Researcher: The surface this binder covers is a patch of strands and adjoining loops on a MAM domain-containing protein from a Calditrichota bacterium.

The target sequence is: MLFNSFESARDTTNWYWTGTHSFSSDVPPGGGGQALEVSGGNIFPIGTFITQPLRYGGYFTLQCWGKIRGNGGYVELATISDHEVSDAIQAEIIEPQWQFVRASDTLYCPPNKSLMLTLQAGMVRDGQILVDLIEIKKIASAGNPPPERRRLSKK

The starting 65-residue minibinder is: MKKEYEELAELLSEIAYRILEEIEKKSGSSDKRKRFRKKRRFLRRIRFKYFKFYRGLLKEIFSKR

Co-folded model of the target and the binder:
């Protein structure tokens, strides 16, 4: 399980940043003293965190709290290797009030691939979002997929 | 080298922005979430296509730490 409450400057030092990031005292319920605010960016993510290769892989979920102050965005969790992204899931951040958001799908990460967590705002311009309490949970081993891998759609 | 990557990122961003404006104009839906998802799918496709370039940028920056 990976969890980031953004309560320390160290929580962002292992990230790659191409846009603006700062701490804000505007927090969701249970968010502690500060949340992460990101803005700017380009076609690539504003912030990026990449794990070491996961020896055993697994199935992962993604959730966080988010709100917009500008154009919306998302938090994305992807499975990567040196050459490609094999799959990704997203938690959408499109509401002006703090909302708890969860990716609708589960992400499969094969053995020896990495997870890449990214922050995207504004679709390439005028993006500004706040995020807090980002959580990545391993819910199953690579050889034992979760039983609820069904597409849920609402008509 | 870093400047070269940044210049490519800016160029791709300008192109993507123009396409995203066209997607928004041609959308037949007033549903905010549907319009957002359509734009997100387009961006995901571009980012996956240029992932090797992006990965190289990150490796170059981290290797100088």
């Amino acid at each position: 399980m990976l969890f980031n409450s953004f309560e320390s400057a160290r929580d962002t030092t292992n990230w790659y940043w191409t846009g603006t990031h700062s701490f804000s005292s505007d927090v969701p319920p249970g968010g502690g003293g500060q949340a992460l605010e990101v803005s700017g960016g380009n076609i690539f993510p504003i912030g990026t965190f990449i794990t070491q290769p996961l020896r055993y892989g697994g199935y992962f979920t993604l959730q966080c709290w988010g709100k917009i102050r500008g154009n919306g965005g998302y938090v994305e969790l992807a499975t990567i290797s040196d050459h490609e992204v094999s799959d990704a899931i997203q938690a959408e951040i499109i509401e002006p009030q703090w909302q708890f958001v969860r990716a609708s799908d589960t992400l499969y990460c094969p053995p020896n691939k990495s997870l890449m967590l990214t922050l995207q705002a504004g679709m390439v311009r005028d993006g500004q979002i706040l995020v807090d309490l980002i959580e990545i949970k391993k819910i199953a081993s690579a050889g034992n997929p979760p039983p609820e891998r069904r597409r849920l759609s609402k008509k | 080298m870093k400047k070269e990557y940044e210049e490519l990122a800016e160029l791709l961003s300008e192109i993507a922005y123009r396409i995203l404006e066209e997607i928004e104009k041609k959308s037949g839906s007033s549903d905010k979430r549907k319009r957002f998802r359509k734009k997100r799918r387009f961006l995901r496709r571009i980012r996956f296509k240029y992932f090797k370039f992006y990965r190289g940028l990150l490796k170059e920056i981290f290797s100088k730490r």

How does it sit there?

Modeller: Two helices lie against a mixture of aromatic, aliphatic and charged side chains. Every structure and change in binding here is predicted, and none is measured.

Researcher: Is binding preserved with the binder edits tyrosine 17 to arginine, leucine 20 to tyrosine and tyrosine 54 to valine?

Modeller: No, predicted binding is greatly reduced. Originally, Tyr17 rests on target Val124 and Arg125, Leu20 on Met123, and Tyr54 on Phe44 and Pro45. The mutant has no reliable placement, so its contacts cannot show which edit matters. The starting design stays the baseline.

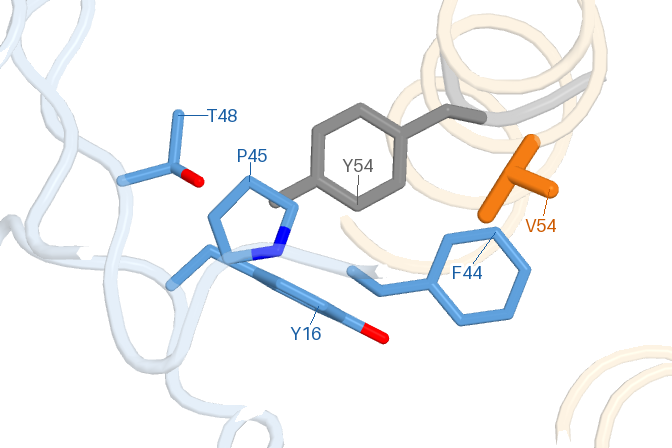
Tyrosine 54 to valine near target Phe44, Pro45 and Thr48, with the old side chain gray, the new orange and target residues blue. These views use one predicted model apiece and draw its polar contacts as dashes; a bond that most other predictions lack is treated as absent in the text.

Researcher: Does tyrosine 54 to phenylalanine alone enhance binding?

Modeller: No, predicted binding is about the same, and the baseline stands. The ring still lies on target Phe44 and Pro45, and packing replaces the hydrogen bond to Thr48. The hydroxyl appears dispensable.

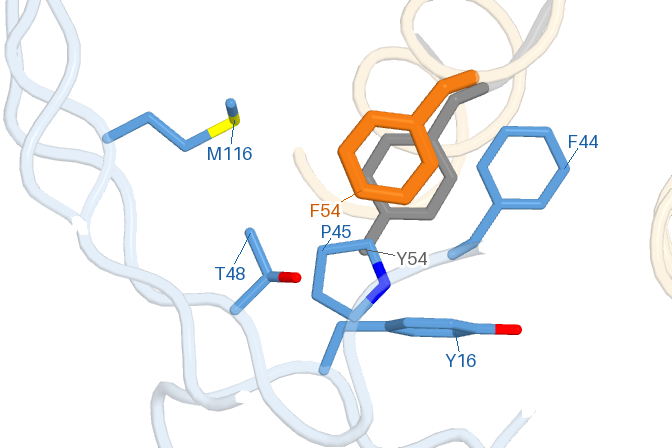
Tyrosine 54 to phenylalanine beside target Phe44, Pro45 and Thr48.

Researcher: How do arginine 44 to valine and leucine 58 to asparagine alter the interaction?

Modeller: The predicted interaction is diminished. Binder Arg44 only grazes the target, whereas Leu58 packs against target Tyr16 and Ile50. A polar amide may suit that nonpolar spot poorly, but the mutant's pose is uncertain and neither edit is isolated.

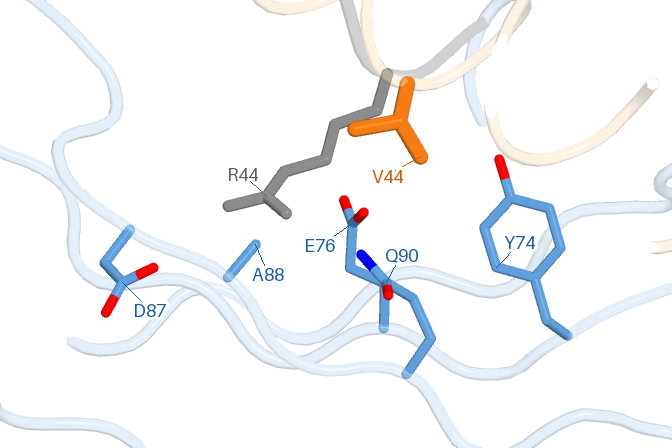
Arginine 44 to valine near target Asp87, Ala88 and Gln90.

Researcher: What is the impact of leucine 20 to serine, phenylalanine 51 to leucine and leucine 58 to isoleucine?

Modeller: Predicted binding strength decreases, with no dependable pose. Binder Phe51 normally covers target Ile80, His83, Glu84 and Val85, while the leucines touch Met123, Tyr16 and Ile50. Shrinking or reshaping all three plausibly loosens the fit.

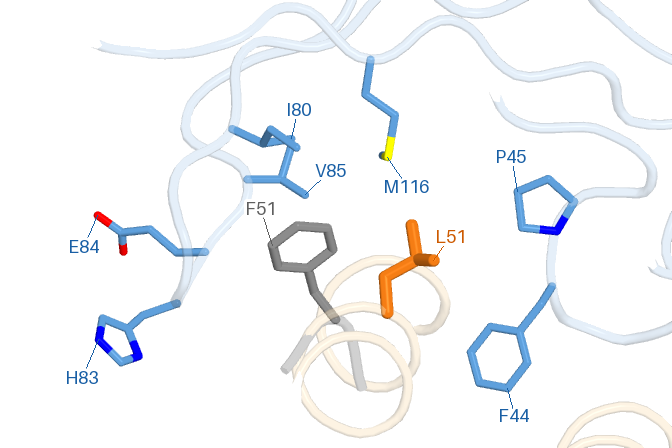
Phenylalanine 51 to leucine, overlaid on the baseline pose, near target Ile80, His83 and Val85.

Researcher: Would tyrosine 17 to aspartate bind any differently from the baseline?

Modeller: Yes, more weakly in the prediction, and the placement becomes uncertain. An acid near target Arg125 sounds attractive, but short aspartate probably cannot replace a ring lying across Val124 and Arg125.

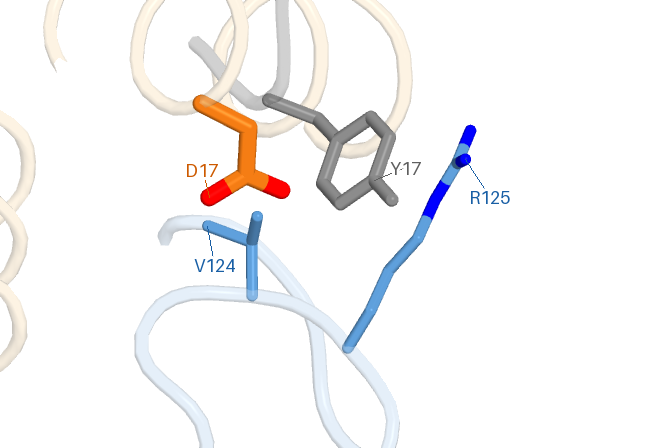
Tyrosine 17 to aspartate, overlaid on the baseline pose, beside target Val124 and Arg125.

Researcher: Is binding preserved with lysine 34 to glutamate and phenylalanine 48 to arginine?

Modeller: Yes, essentially preserved in the model, so the baseline is unchanged. Binder position 34 makes no lasting contact either way. Arg48 keeps the packing against target Val85 and adds a hydrogen bond to its backbone, suggesting that a ring is unnecessary there.

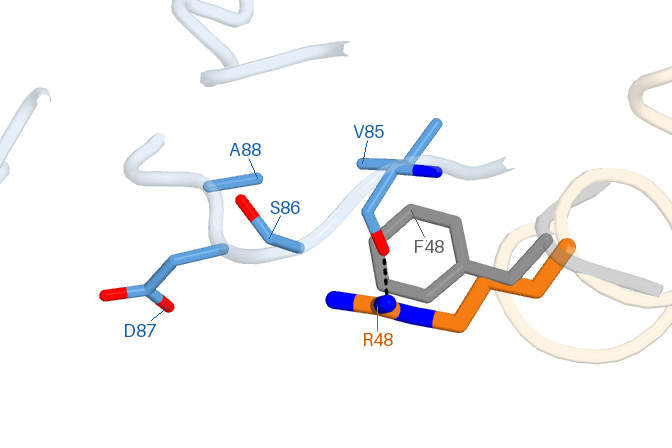
Phenylalanine 48 to arginine beside target Val85.

Researcher: Do lysine 39 to glycine, phenylalanine 51 to leucine and lysine 59 to phenylalanine enhance binding?

Modeller: No, they reduce predicted binding and leave the pose unresolved. Binder Lys39 normally leans on target Met123, and Lys59 just brushes Asp82. Glycine removes a side chain and may destabilize the helix. Leu51 recurs in a weaker mutant, though again alongside other edits.

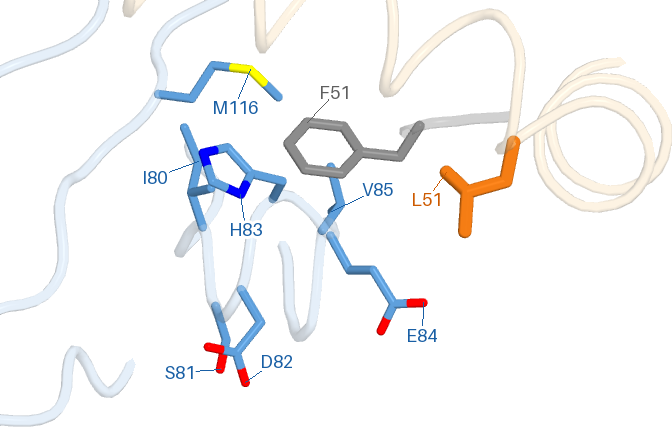
Phenylalanine 51 to leucine near target Ile80, His83, Glu84 and Val85.

Researcher: How do tyrosine 17 to phenylalanine and arginine 47 to tyrosine alter the interaction?

Modeller: The predicted interaction is enhanced, and this mutant becomes the baseline. Binder Phe17 keeps target Val124 and Arg125 and also reaches Gly41 and Gly122. Position 47 trades a salt bridge with target Glu76 for packing on Phe44 and Pro45, while binder Arg44 takes over the bridge. Extra ring packing without losing the charge pair may explain the joint gain.

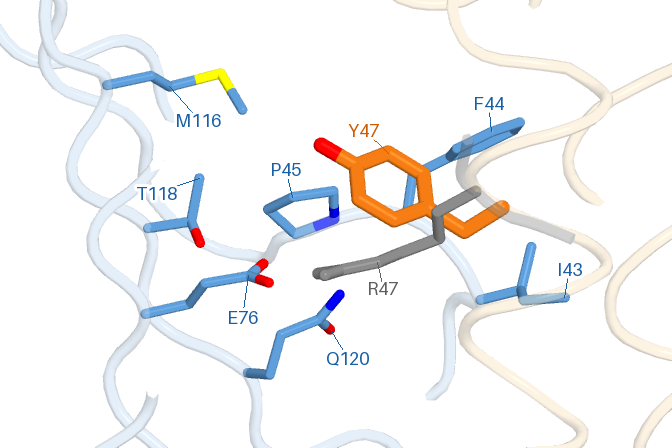
Arginine 47 to tyrosine among target Phe44, Pro45 and Glu76.

Researcher: What is the impact of arginine 18 to aspartate, arginine 40 to lysine and tyrosine 54 to phenylalanine?

Modeller: Predicted binding strength decreases sharply, with no trustworthy pose. Binder Arg18 has no stable contact, and Phe54 was tolerated earlier. That casts suspicion on losing Arg40, which packs against target Tyr74 and Met123 and pairs with Glu92. Lysine keeps the charge but lacks arginine's broad, flat tip.

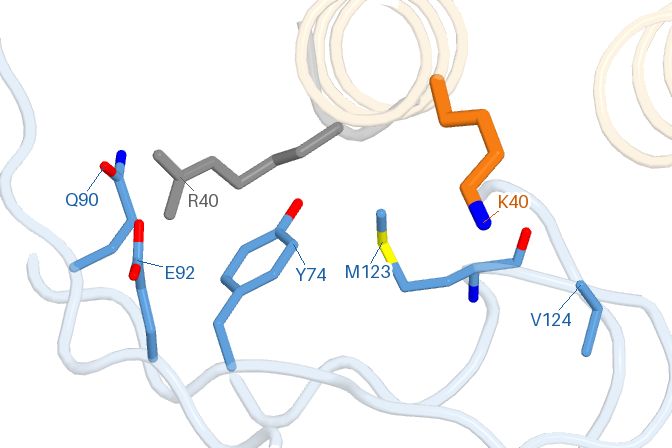
Arginine 40 to lysine, overlaid on the baseline pose, near target Tyr74, Glu92 and Met123.

Researcher: Would leucine 43 to glutamine, arginine 44 to leucine and phenylalanine 48 to arginine bind any differently?

Modeller: Yes, much more strongly by prediction, and all three enter the baseline. Where binder Leu43 only packed, Gln43 hydrogen-bonds to target Tyr74, Gln120 and the Ile43 backbone while still touching Met123. Leu44 keeps the packing on target Tyr74, and Arg48 inherits the Glu76 salt bridge. Arg48 brought no evident gain earlier, so its value may depend on these neighbours.

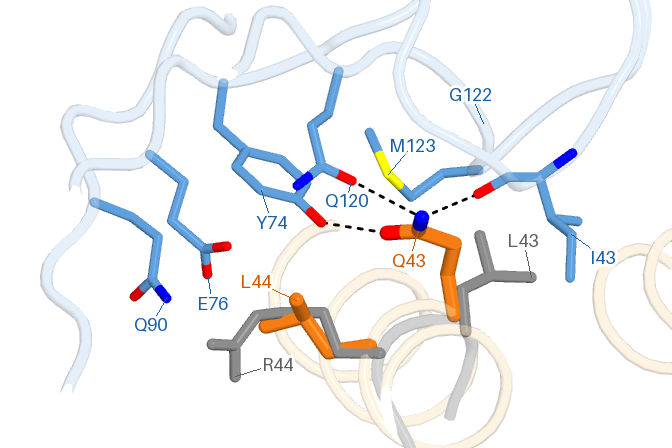
Leucine 43 to glutamine and arginine 44 to leucine near target Ile43, Tyr74, Glu76 and Gln120.

Researcher: Is binding preserved with phenylalanine 62 to glutamate?

Modeller: Preserved and improved, the prediction says, so Glu62 joins the baseline. It still packs against target Tyr16 and adds a hydrogen bond to it. Binder Ile61 and Arg65 also settle onto that ring, which apparently outweighs a lost salt bridge between binder Arg55 and target Asp82.

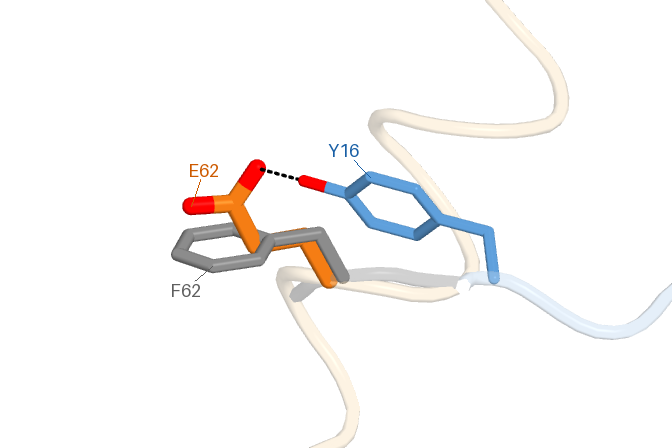
Phenylalanine 62 to glutamate beside target Tyr16.

Researcher: Does isoleucine 46 to valine enhance binding?

Modeller: No, predicted binding is essentially unaltered, and the baseline keeps isoleucine. The shorter valine nearly loses touch with target Ile43, so that contact seems to contribute little.

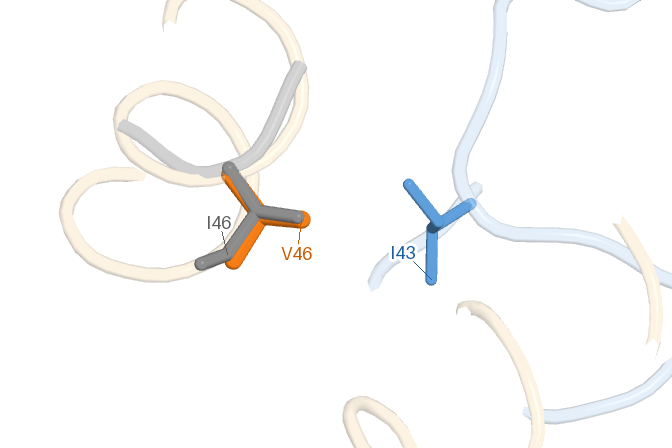
Isoleucine 46 to valine beside target Ile43.

Researcher: How do glutamate 21 to proline, phenylalanine 36 to asparagine and isoleucine 46 to phenylalanine alter the interaction?

Modeller: The predicted interaction is greatly diminished, and no clear pose emerges. Binder Glu21 normally pairs with target Arg125, and Phe36 lies over Gly72, Gly73, Tyr74, Glu92, Ile94 and Met123. Proline could disrupt the first helix, asparagine could leave that broad patch uncovered, and Phe46 could crowd target Ile43.

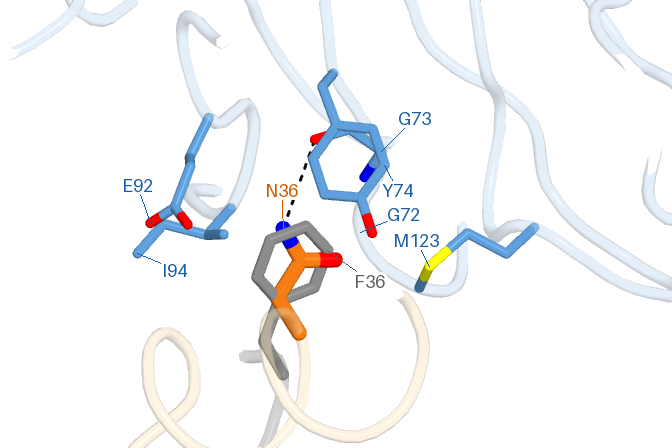
Phenylalanine 36 to asparagine near target Gly73, Tyr74, Ile94 and Met123.

Researcher: What is the impact of serine 13 to asparagine, phenylalanine 51 to alanine and glutamate 62 to lysine?

Modeller: Predicted binding strength decreases greatly. Binder Asn13 retains serine's contacts with target Asn42 and the Ile43 backbone. Ala51, however, loses the whole patch around target Ile80, Val85 and Met116, and Lys62 loses the hydrogen bond to Tyr16. Those two look the likelier causes.

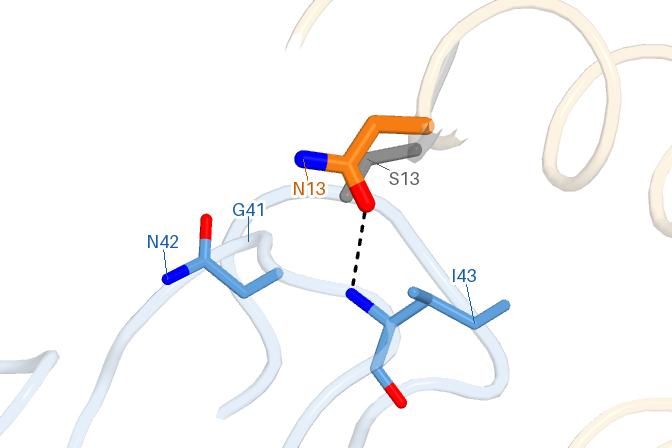
Serine 13 to asparagine beside target Gly41, Asn42 and Ile43.

Researcher: Would arginine 33 to alanine, leucine 44 to valine and arginine 65 to glutamine bind any differently?

Modeller: Yes, far more weakly in the model, without a settled pose. In the baseline, Arg33 pairs with target Glu92, Leu44 touches Tyr74, and Arg65 meets Tyr16 and the Trp15 backbone. Each replacement is shorter and may fall out of reach.

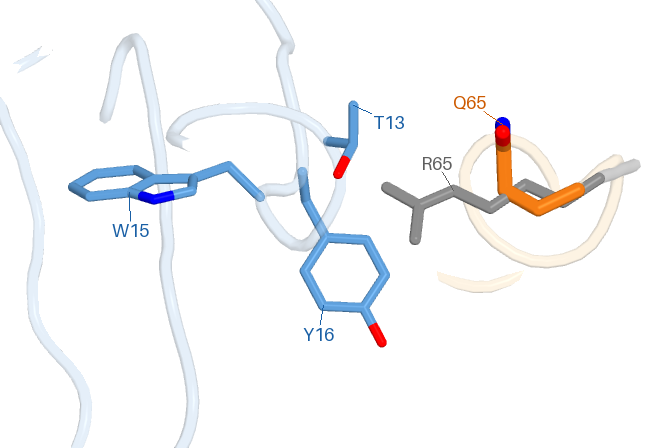
Arginine 65 to glutamine, overlaid on the baseline pose, near target Trp15 and Tyr16.

Researcher: Is binding preserved with arginine 37 to tyrosine and tyrosine 47 to asparagine?

Modeller: No, predicted binding is reduced. Binder Tyr37 offers target Glu92 a hydrogen bond in place of a salt bridge. Asn47 bonds to the target's Ile43 backbone and keeps Phe44, but loses Pro45 and Gln120. The new bonds apparently do not repay the lost charge and packing.

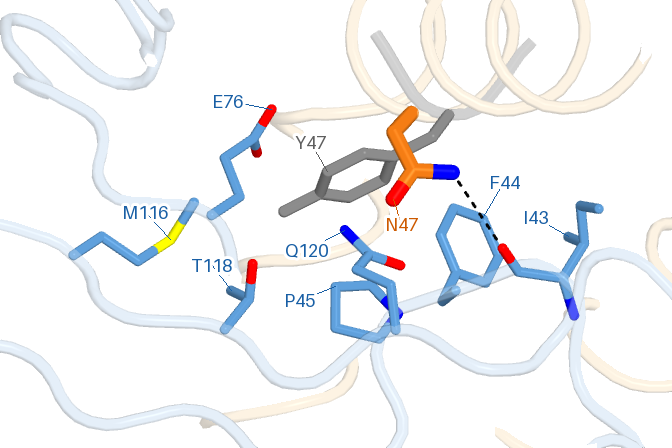
Tyrosine 47 to asparagine near target Ile43, Phe44, Pro45 and Gln120.

Researcher: Do glutamate 14 to tyrosine, leucine 44 to glutamine and tyrosine 47 to asparagine enhance binding?

Modeller: No, they reduce predicted binding. Binder position 14 loses its salt bridge with target Arg125, and Gln44 swaps packing on Tyr74 for a hydrogen bond to Glu76. Asn47 again covers less surface than tyrosine. The blame cannot be divided among them.

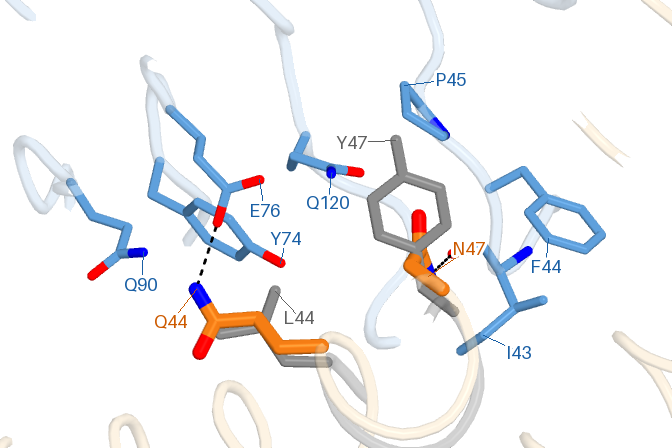
Tyrosine 47 to asparagine and leucine 44 to glutamine near target Phe44, Pro45, Tyr74 and Glu76.

Researcher: How does phenylalanine 17 to glutamine alter the interaction?

Modeller: The predicted interaction is diminished. The ring spans target Gly41, Asn42, Ile43, Val124 and Arg125, while glutamine keeps only Val124. Binder Glu21 also loses its bridge to Arg125. As with aspartate, a polar side chain seems a poor substitute for a ring between these loops.

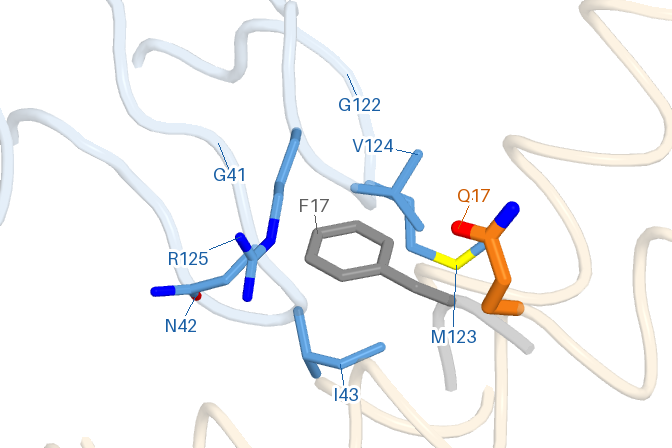
Phenylalanine 17 to glutamine near target Asn42, Ile43, Val124 and Arg125.

Researcher: Which design is best overall, and what does this target want?

Modeller: The baseline carrying Phe17, Gln43, Leu44, Tyr47, Arg48 and Glu62, which has a confidently modelled interface and is predicted to bind far better than the start.

Its sequence is: MKKEYEELAELLSEIAFRILEEIEKKSGSSDKRKRFRKKRRFQLRIYRKYFKFYRGLLKEIESKR

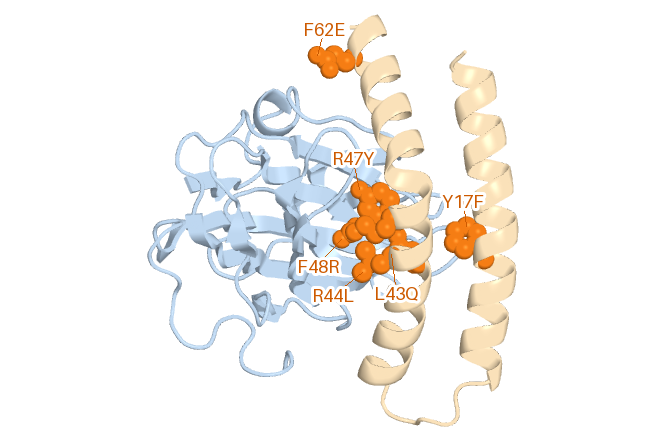
The whole final complex, with the target pale blue, the binder pale orange and side chains that differ from the start as orange spheres.

Modeller: The predictions favor binder rings at 17 against target Val124 and Arg125, at 36 over the Gly73 patch, at 47 and 54 on Phe44 and Pro45, and at 51 by Ile80 and Val85. They favor glutamine at 43 for hydrogen bonding, beside leucine at 44, and glutamate at 62 against target Tyr16. Charges are best kept complementary: binder arginines 33, 37 and 40 at target Glu92, Arg48 at Glu76, and glutamates 14 and 21 at Arg125.

Single edits support positions 17 and 62 most directly, and suggest that the hydroxyl at 54 and full bulk at 46 are optional; the rest is inferred from combined edits. The predictions argue against replacing the well-packed rings with small or polar side chains, or shortening the arginines that reach the target.